The surface we are looking at belongs to an acyl-CoA thioesterase from Alphaproteobacteria. Our binder, a nanobody, covers a helix bearing both charged and nonpolar side chains, together with the edge of a neighbouring strand. Every structure and every change in binding here is computed, not measured.

Here is the target: MSEAPVAQFWFAATALPEHIDELGHVNNKVYVAWAEEAGVRHWRAFATPAEQAQYVWVAARFEMDFLRETKLGETLRVETWLGELRGAHFDRHVRILGADGKERARAKTTWALLDAVKRRPARVPIELAERFARTVC

And here is the starting nanobody: QVQLQESGGGLVQSGGSLRLSCAASRNISSLSEIGWYRQAPGNQRELVASIFTVGSKEYVDSVKGRFTISRDIAENTVYLQMNSLNPEDTAVYYCKGSKFFLFAGGGYWGKGTQVTVSS

This is the structural model for those sequences.
């Protein structure tokens, strides 16, 4: 299927000189950092202060495909949406698009939700999951 | 483990400026994000400004155009330049550093520095 889900959150990024490796392209570790930033910014934008204090997210699995090169000065769109909720786990999807609309990278991260006070896994509250499913940036 | 130490707080008149510094005990590039939060009496701690390891910056709307976050990687220090201060900016300002792949409720906090803006 050529259609991807509608992003629930996105931001623009620019390939800066500090991102460029000796081959003249954005280093793969930069895409990883953008994918993590997408999750942080999405959570911060829509979680309440109480939820942000109560919960800690830990990555249980990170998968990324590096699909196309990015050159210095290119503008990128970093898009994210939530996948399946499985008890204490959420899948988060990220795609990183160039100005031409073509994917530079895509990621899937499995996040585990921990209760920061009890220091143990917490089920994702249904109300929280529903609120994030409705967000569009 | 990373230790963070804030400095530069104080008393300033409305319209004035201050620069806060946050010195880190380890390379700040090892943090996914480092930034400033503030807490006024009776309120919860709120984000003011942050900088991500890739250089992206975030500001709360109330400080946009007045505050500038920056970093000096060689000195392991993050700065908050605060201009056009008003009494509503009065708070304890905290530096926070975040680990990669662990966020929300985690990370490293400094002890805080008081900023007081008189009318």
């Amino acid at each position: 299927m050529s259609e991807a889900p509608v992003a629930q959150f996105w931001f623009a990024a620019t390939a800066l000189p500090e991102h460029i490796d000796e081959l003249g392209h954005v280093n793969n570790k930069v895409y990883v950092a953008w994918a993590e930033e997408a999750g942080v910014r999405h959570w911060r934008a829509f979680a309440t202060p109480a939820e942000q204090a109560q919960y800690v997210w830990v990555a249980a699995r990170f998968e990324m495909d590096f699909l196309r090169e990015t050159k210095l000065g290119e503008t990128l769109r970093v898009e994210t949406w939530l996948g399946e909720l499985r008890g204490a786990h959420f899948d988060r999807h990220v795609r990183i698009l160039g100005a031409d609309g073509k994917e530079r990278a895509r990621a899937k991260t499995t996040w585990a939700l921990l209760d920061a006070v009890k220091r143990r896994p917490a089920r994702v509250p249904i109300e929280l999951a529903e609120r994030f499913a409705r967000t569009v940036c | 483990q990373v230790q963070l130490q804030e400095s530069g707080g104080g008393l300033v008149q409305s319209g004035g400026s201050l620069r806060l510094s946050c010195a880190a005990s380890r390379n700040i590039s090892s943090l996914s994000e480092i930034g400033w939060y503030r807490q006024a009496p009776g309120n919860q701690r709120e984000l003011v400004a942050s900088i991500f390891t890739v250089g992206s910056k975030e500001y709360v709307d109330s400080v946009k155009g007045r505050f500038t976050i920056s970093r000096d990687i060689a000195e392991n220090t993050v700065y908050l330049q605060m201009n056009s201060l008003n009494p509503e900016d009065t708070a304890v300002y905290y530096c926070k550093g975040s680990k990669f792949f662990l966020f929300a409720g985690g990370g490293y906090w400094g002890k805080g520095t008081q900023v007081t803006v008189s009318s």

Numbering runs sequentially along each chain, not by an antibody scheme.

We begin by changing the binder's Phe52 to Thr and Phe101 to Leu, and predicted affinity turns out lower. In CDR2, threonine keeps the target's Glu37 but misses Val40. In CDR3, leucine loses the target's Val32 and Phe62, along with backbone hydrogen bonds to Glu36 and Ala59. Either mutation could be responsible, and we keep the starting design.

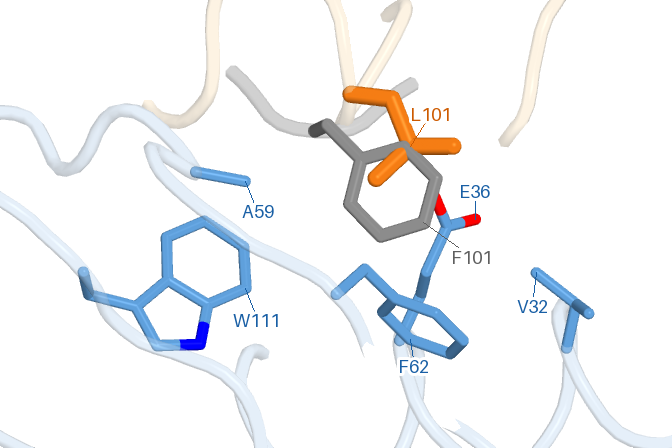
Phe101 to Leu, with the old side chain gray, the new one orange, and target residues Val32, Glu36, Ala59, Phe62 and Trp111 blue. Dashes in these pictures mark polar contacts in a single prediction; a bond that most other predictions lack is treated as absent in the text.

Round two pairs Phe52 to Thr with Phe103 to Tyr, and the modelled grip is looser. Phe103, in CDR3, nestles among the target's Gly39, Val40, Trp43, Trp57 and Trp111, pairing backbones with Trp57. Tyrosine makes no lasting contact, perhaps because its hydroxyl suits this nonpolar pocket poorly, though Thr52 also loses Val40 again.

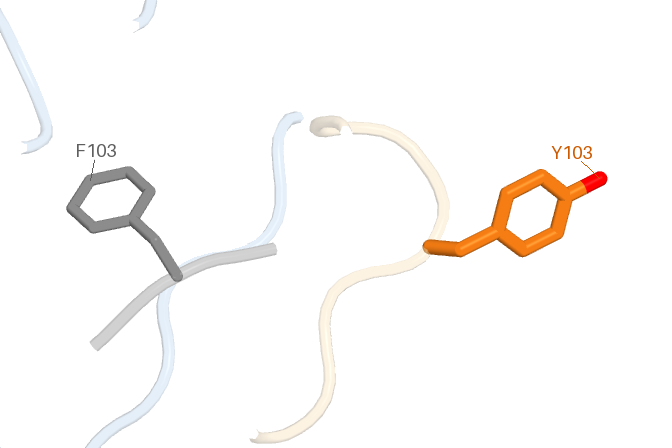
Phe103 to Tyr, with the old binder laid onto the new pose.

Next come Thr53 to Tyr and Phe100 to Pro, giving a binder predicted to be tighter. In CDR2, Tyr53 rests against the target's Ala33, which threonine only grazed. Pro100, like the phenylalanine, merely brushes the target's Glu36, but it may stiffen CDR3. Although the binder's Ala104 slips away from Trp43, this becomes the best design so far, and both mutations go forward.

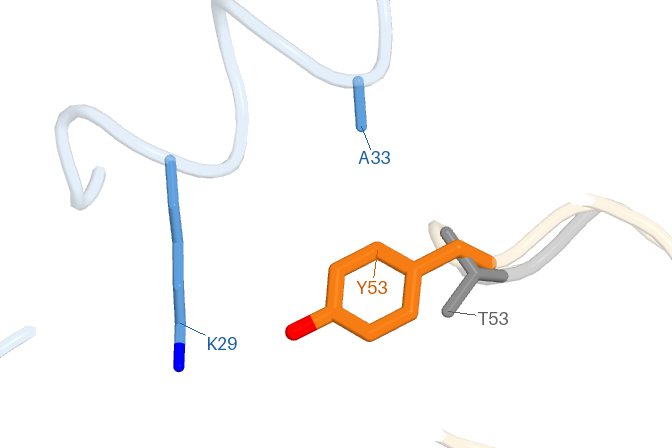
Thr53 to Tyr beside the target's Lys29 and Ala33.

According to the prediction, round four's Ser56 to Tyr and Phe101 to Leu leave the binder about as good at holding the target. In CDR2, Tyr56 trades a hydrogen bond to the target's Glu37 for one to Arg41, and lies against both. Leu101 loses the target's Val32 but this time keeps its backbone bonds, suggesting that the ring is dispensable. We adopt neither mutation.

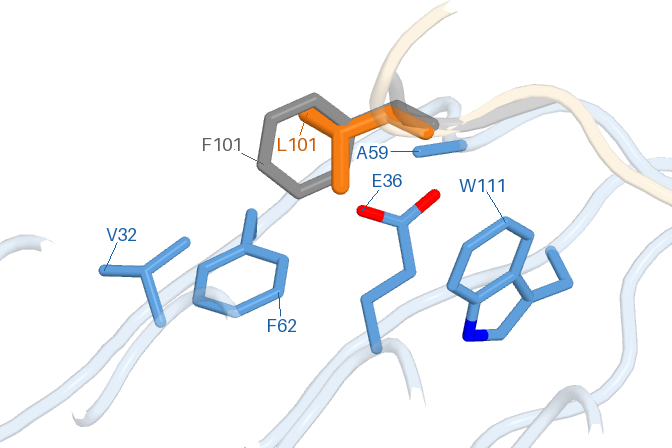
Phe101 to Leu among the target's Val32, Glu36, Ala59 and Phe62.

With Phe52 to Leu and Lys99 to Ile in place, computed binding falls sharply. Phe52 lay across the target's Glu37, Val40 and Arg41, while Lys99, in CDR3, hardly reached Glu36. The variant cannot be placed reliably, so we have no new contacts to explain the loss.

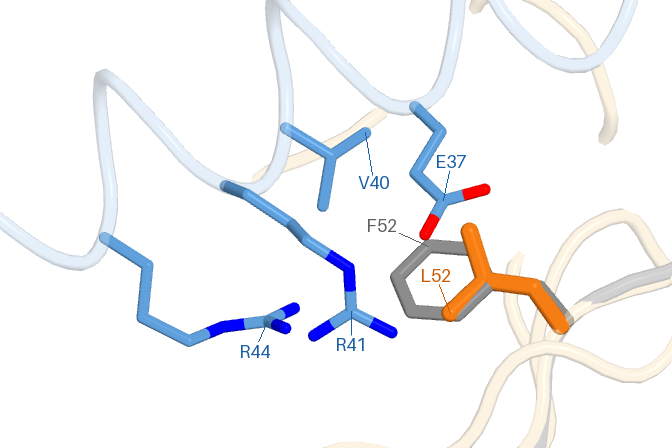
Phe52 to Leu with the target's Glu37, Val40, Arg41 and Arg44.

In round six, the variant carrying Ser32 to Ile and Phe52 to Tyr shows reduced predicted binding. In CDR1, Ile32 turns a glancing touch into packing against the target's Ala33 and Glu36. Tyr52 keeps the old ring's contacts and adds a hydrogen bond to the target's Arg44. These apparent gains leave the decline unexplained.

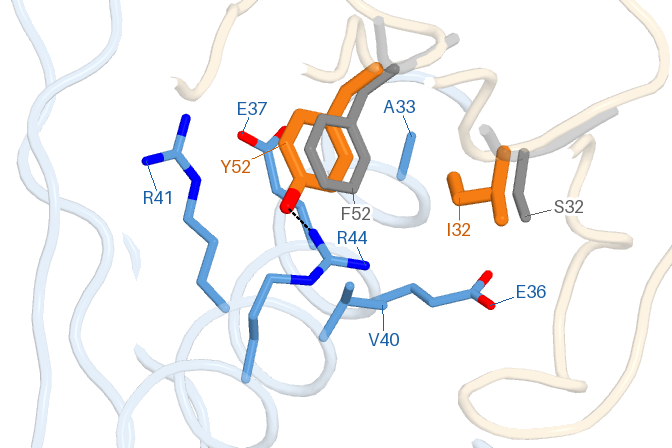
Phe52 to Tyr and Ser32 to Ile with the target's Ala33, Glu36, Glu37, Val40, Arg41 and Arg44.

Following Lys99 to Asn and Gly105 to Tyr, expected affinity turns out lower. Asn99 finds no stable partner. Tyr105 reaches the target's Leu114 and Arg119 but gives up glycine's backbone bond to Tyr55, and the binder's Phe101 loses its backbone bonds too. A bulky residue here may pull CDR3 out of alignment.

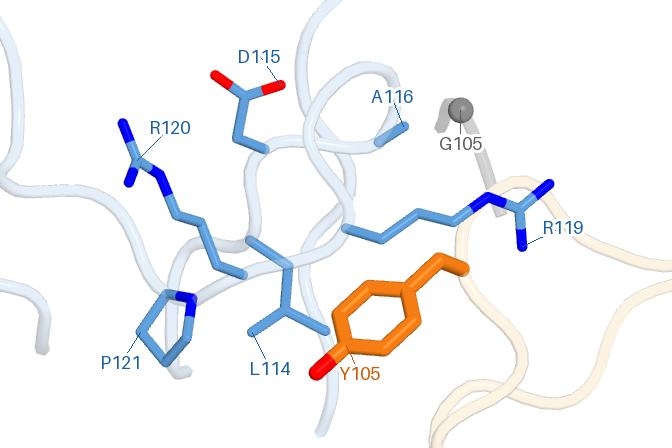
Gly105 to Tyr near the target's Leu114 and Arg119, with the old binder laid onto the new pose.

Round eight tries Ser50 to Gly and Lys99 to Arg, and the predicted grip is about the same. In CDR2, glycine drops a faint contact with the target's Arg44, while Arg99 skims Glu36 just as lysine did. Little changes at the interface, and the best design so far stands.

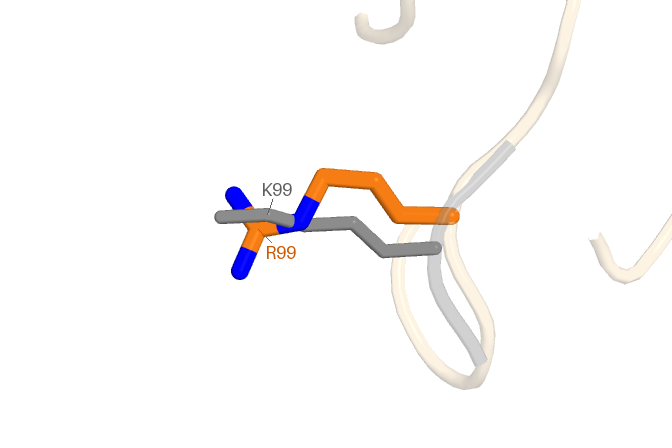
A close view of Lys99 to Arg.

For Val54 to Ile with Phe101 to Lys, the computed outcome is a much looser binder. In CDR2, Ile54 keeps the target's His19 and Trp34 and adds Val30 and Ala33. Lys101, however, loses the target's Val32, Phe62 and Ala59, the pose shifts, and the binder's Leu102 leaves the strand. A charge in this largely nonpolar spot is a plausible cause.

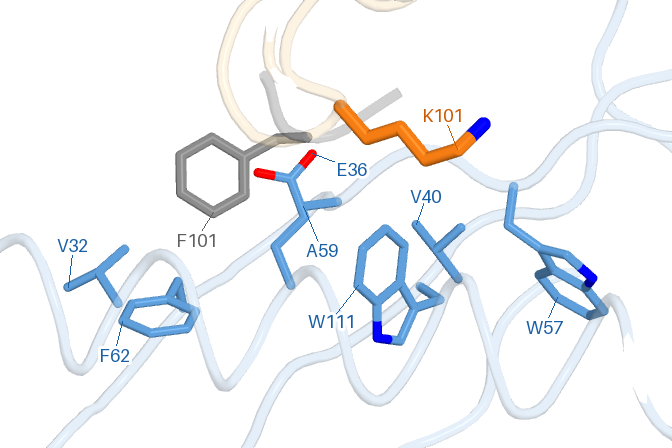
Phe101 to Lys with the target's Val32, Glu36, Val40, Ala59, Phe62 and Trp111.

In round ten, Phe101 to Gly and Ala104 to Ser make the binder better at holding the target, according to the prediction. Gly101 surrenders the ring's packing but retains the backbone bonds to the target's Glu36 and Ala59. Where alanine barely made contact, Ser104 hydrogen-bonds to the target's Trp43 and to the backbone of Gln52 and Tyr55. Those bonds may outweigh the lost packing, or glycine may let the loop settle. We carry both mutations forward.

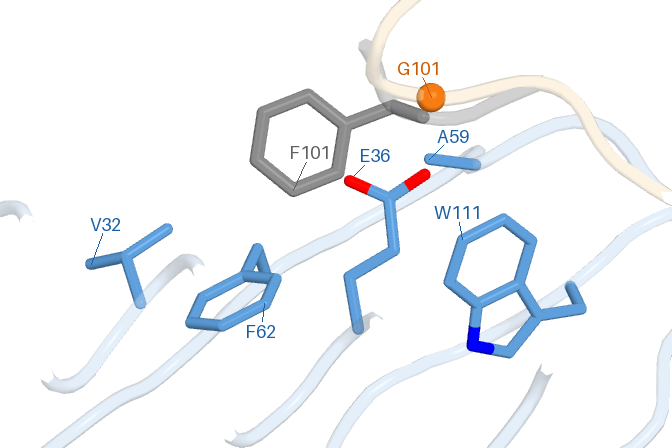
Phe101 to Gly among the target's Val32, Glu36, Ala59 and Phe62.

With Phe52 to Ile and Glu58 to Ala added to that design, predicted binding drops steeply. These CDR2 mutations remove the ring lying on the helix and a salt bridge to the target's Arg44. Both losses could matter, but no trustworthy pose emerges for us to inspect.

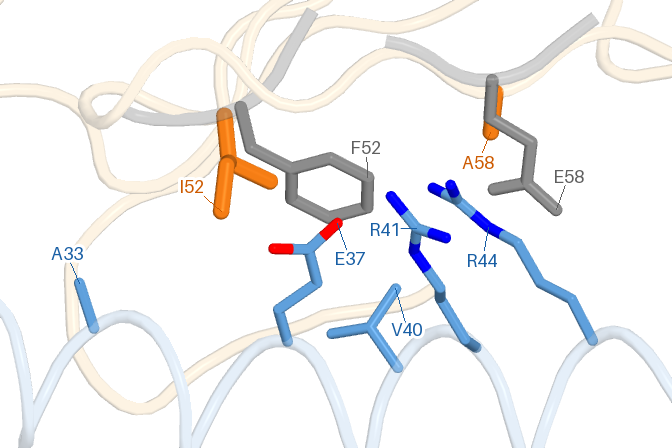
Phe52 to Ile and Glu58 to Ala with the target's Glu37, Val40, Arg41 and Arg44.

The variant with Phe52 to Lys and Leu102 to Val shows reduced binding in the model. Val102 still touches the target's Val58, as leucine did. Lys52 keeps Glu37 but loses Val40, and brings its positive charge close to the target's Arg41 and Arg44, so repulsion probably adds to the lost packing.

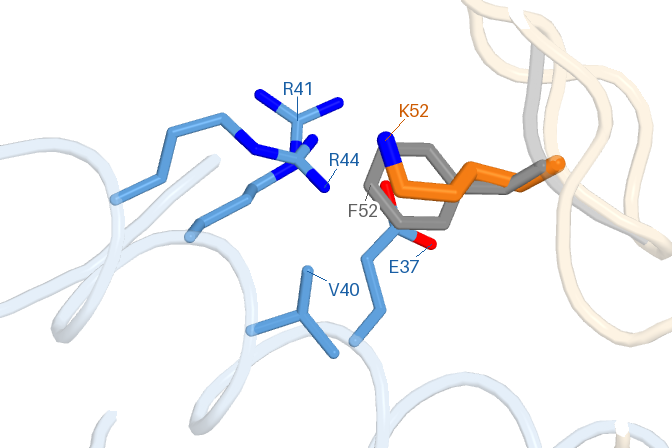
Phe52 to Lys with the target's Glu37, Val40, Arg41 and Arg44.

Round thirteen brings Ser50 to Arg and Gly106 to Leu, and predicted affinity turns out far lower. Both original residues barely met the target. Arg50 now sits near the target's Arg44, which may repel it, and Leu106, in CDR3, reaches Leu114. The binder shifts, losing its Glu33 salt bridge to Arg44 and the backbone bonds of Gly101.

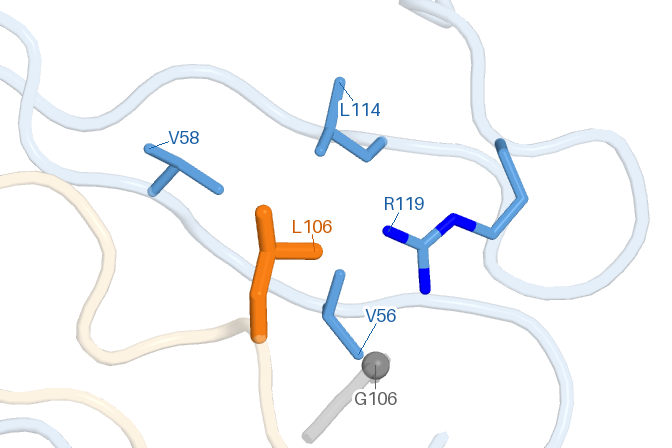
Gly106 to Leu near the target's Val56, Val58, Leu114 and Arg119, with the old binder laid onto the new pose.

Change Phe52 to Tyr and Leu102 to Asp, and the modelled grip is far looser. Tyr52 again adds a bond to the target's Arg44. Asp102 all but loses Val58, the binder's Phe103 loses its backbone bond to Trp57, and Ser104 trades Trp43 and Gln52 for Trp57. A carboxylate against a nonpolar patch may unsettle the whole stretch.

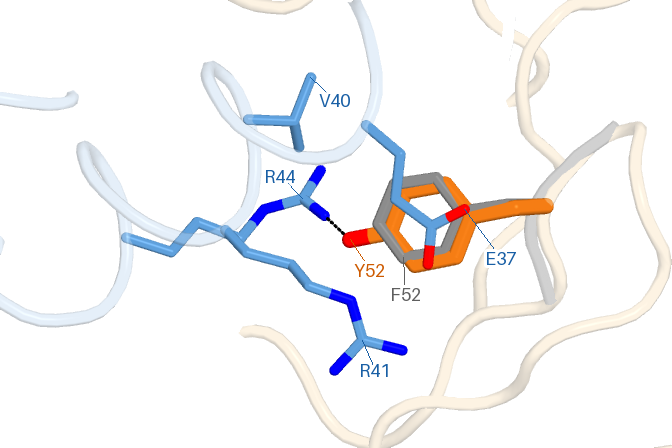
Phe52 to Tyr with the target's Glu37, Val40, Arg41 and Arg44.

With Glu33 to Tyr and Phe103 to Thr in place, computed binding falls. In CDR1, Tyr33 exchanges the salt bridge to the target's Arg44 for packing on Val40. Thr103 reaches only Val40 and Trp111, apparently too small for the pocket, and both it and the binder's Gly105 lose their backbone bonds.

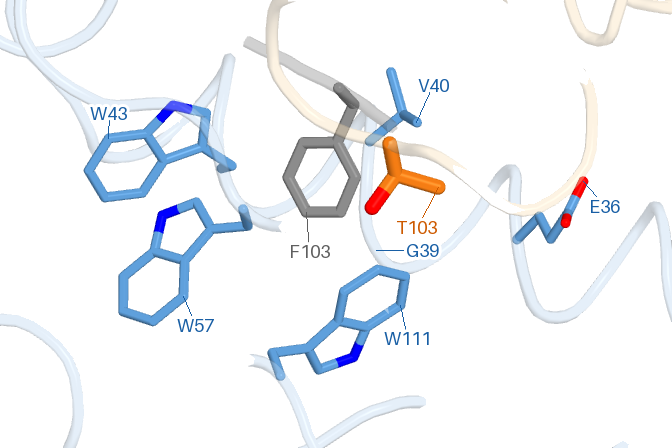
Phe103 to Thr among the target's Gly39, Val40, Trp43, Trp57 and Trp111.

So the best design overall comes from round ten, combining Thr53 to Tyr, Phe100 to Pro, Phe101 to Gly and Ala104 to Ser. It is predicted to bind far better than the start, with a confidently modelled interface.

Here is its sequence: QVQLQESGGGLVQSGGSLRLSCAASRNISSLSEIGWYRQAPGNQRELVASIFYVGSKEYVDSVKGRFTISRDIAENTVYLQMNSLNPEDTAVYYCKGSKPGLFSGGGYWGKGTQVTVSS

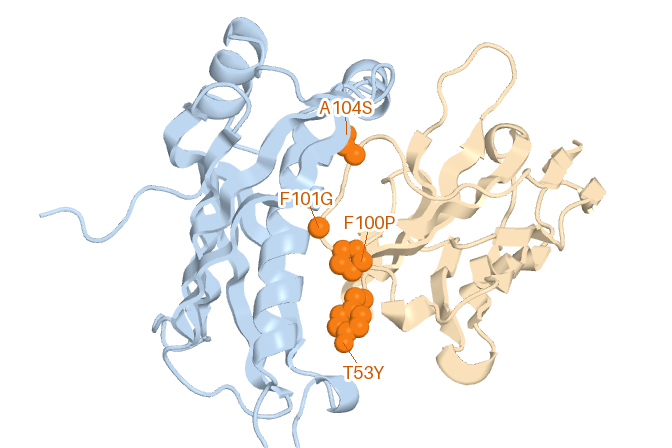
The final complex, with the target pale blue, the binder pale orange, and side chains that differ from the start as orange spheres.

What, then, does this target want? Our mutations come in pairs, so each preference is an inference. Along the helix, the predictions favor phenylalanine at binder position 52, where every variant carrying a replacement fares worse, even with tyrosine. Beside it, they favor Tyr53 on the target's Ala33, a nonpolar residue at 54 by His19, and the binder's acidic Glu33 and Glu58 facing Arg44.

In CDR3, they favor a nonpolar residue at 102, Phe103 in the tryptophan-lined pocket, and a small hydrogen-bonding serine at 104. At 101 and 105, backbone bonds seem to matter most, and glycine serves at both. They argue against positive charge at 50 or 52, lysine at 101, aspartate at 102, and bulk at 105 or 106.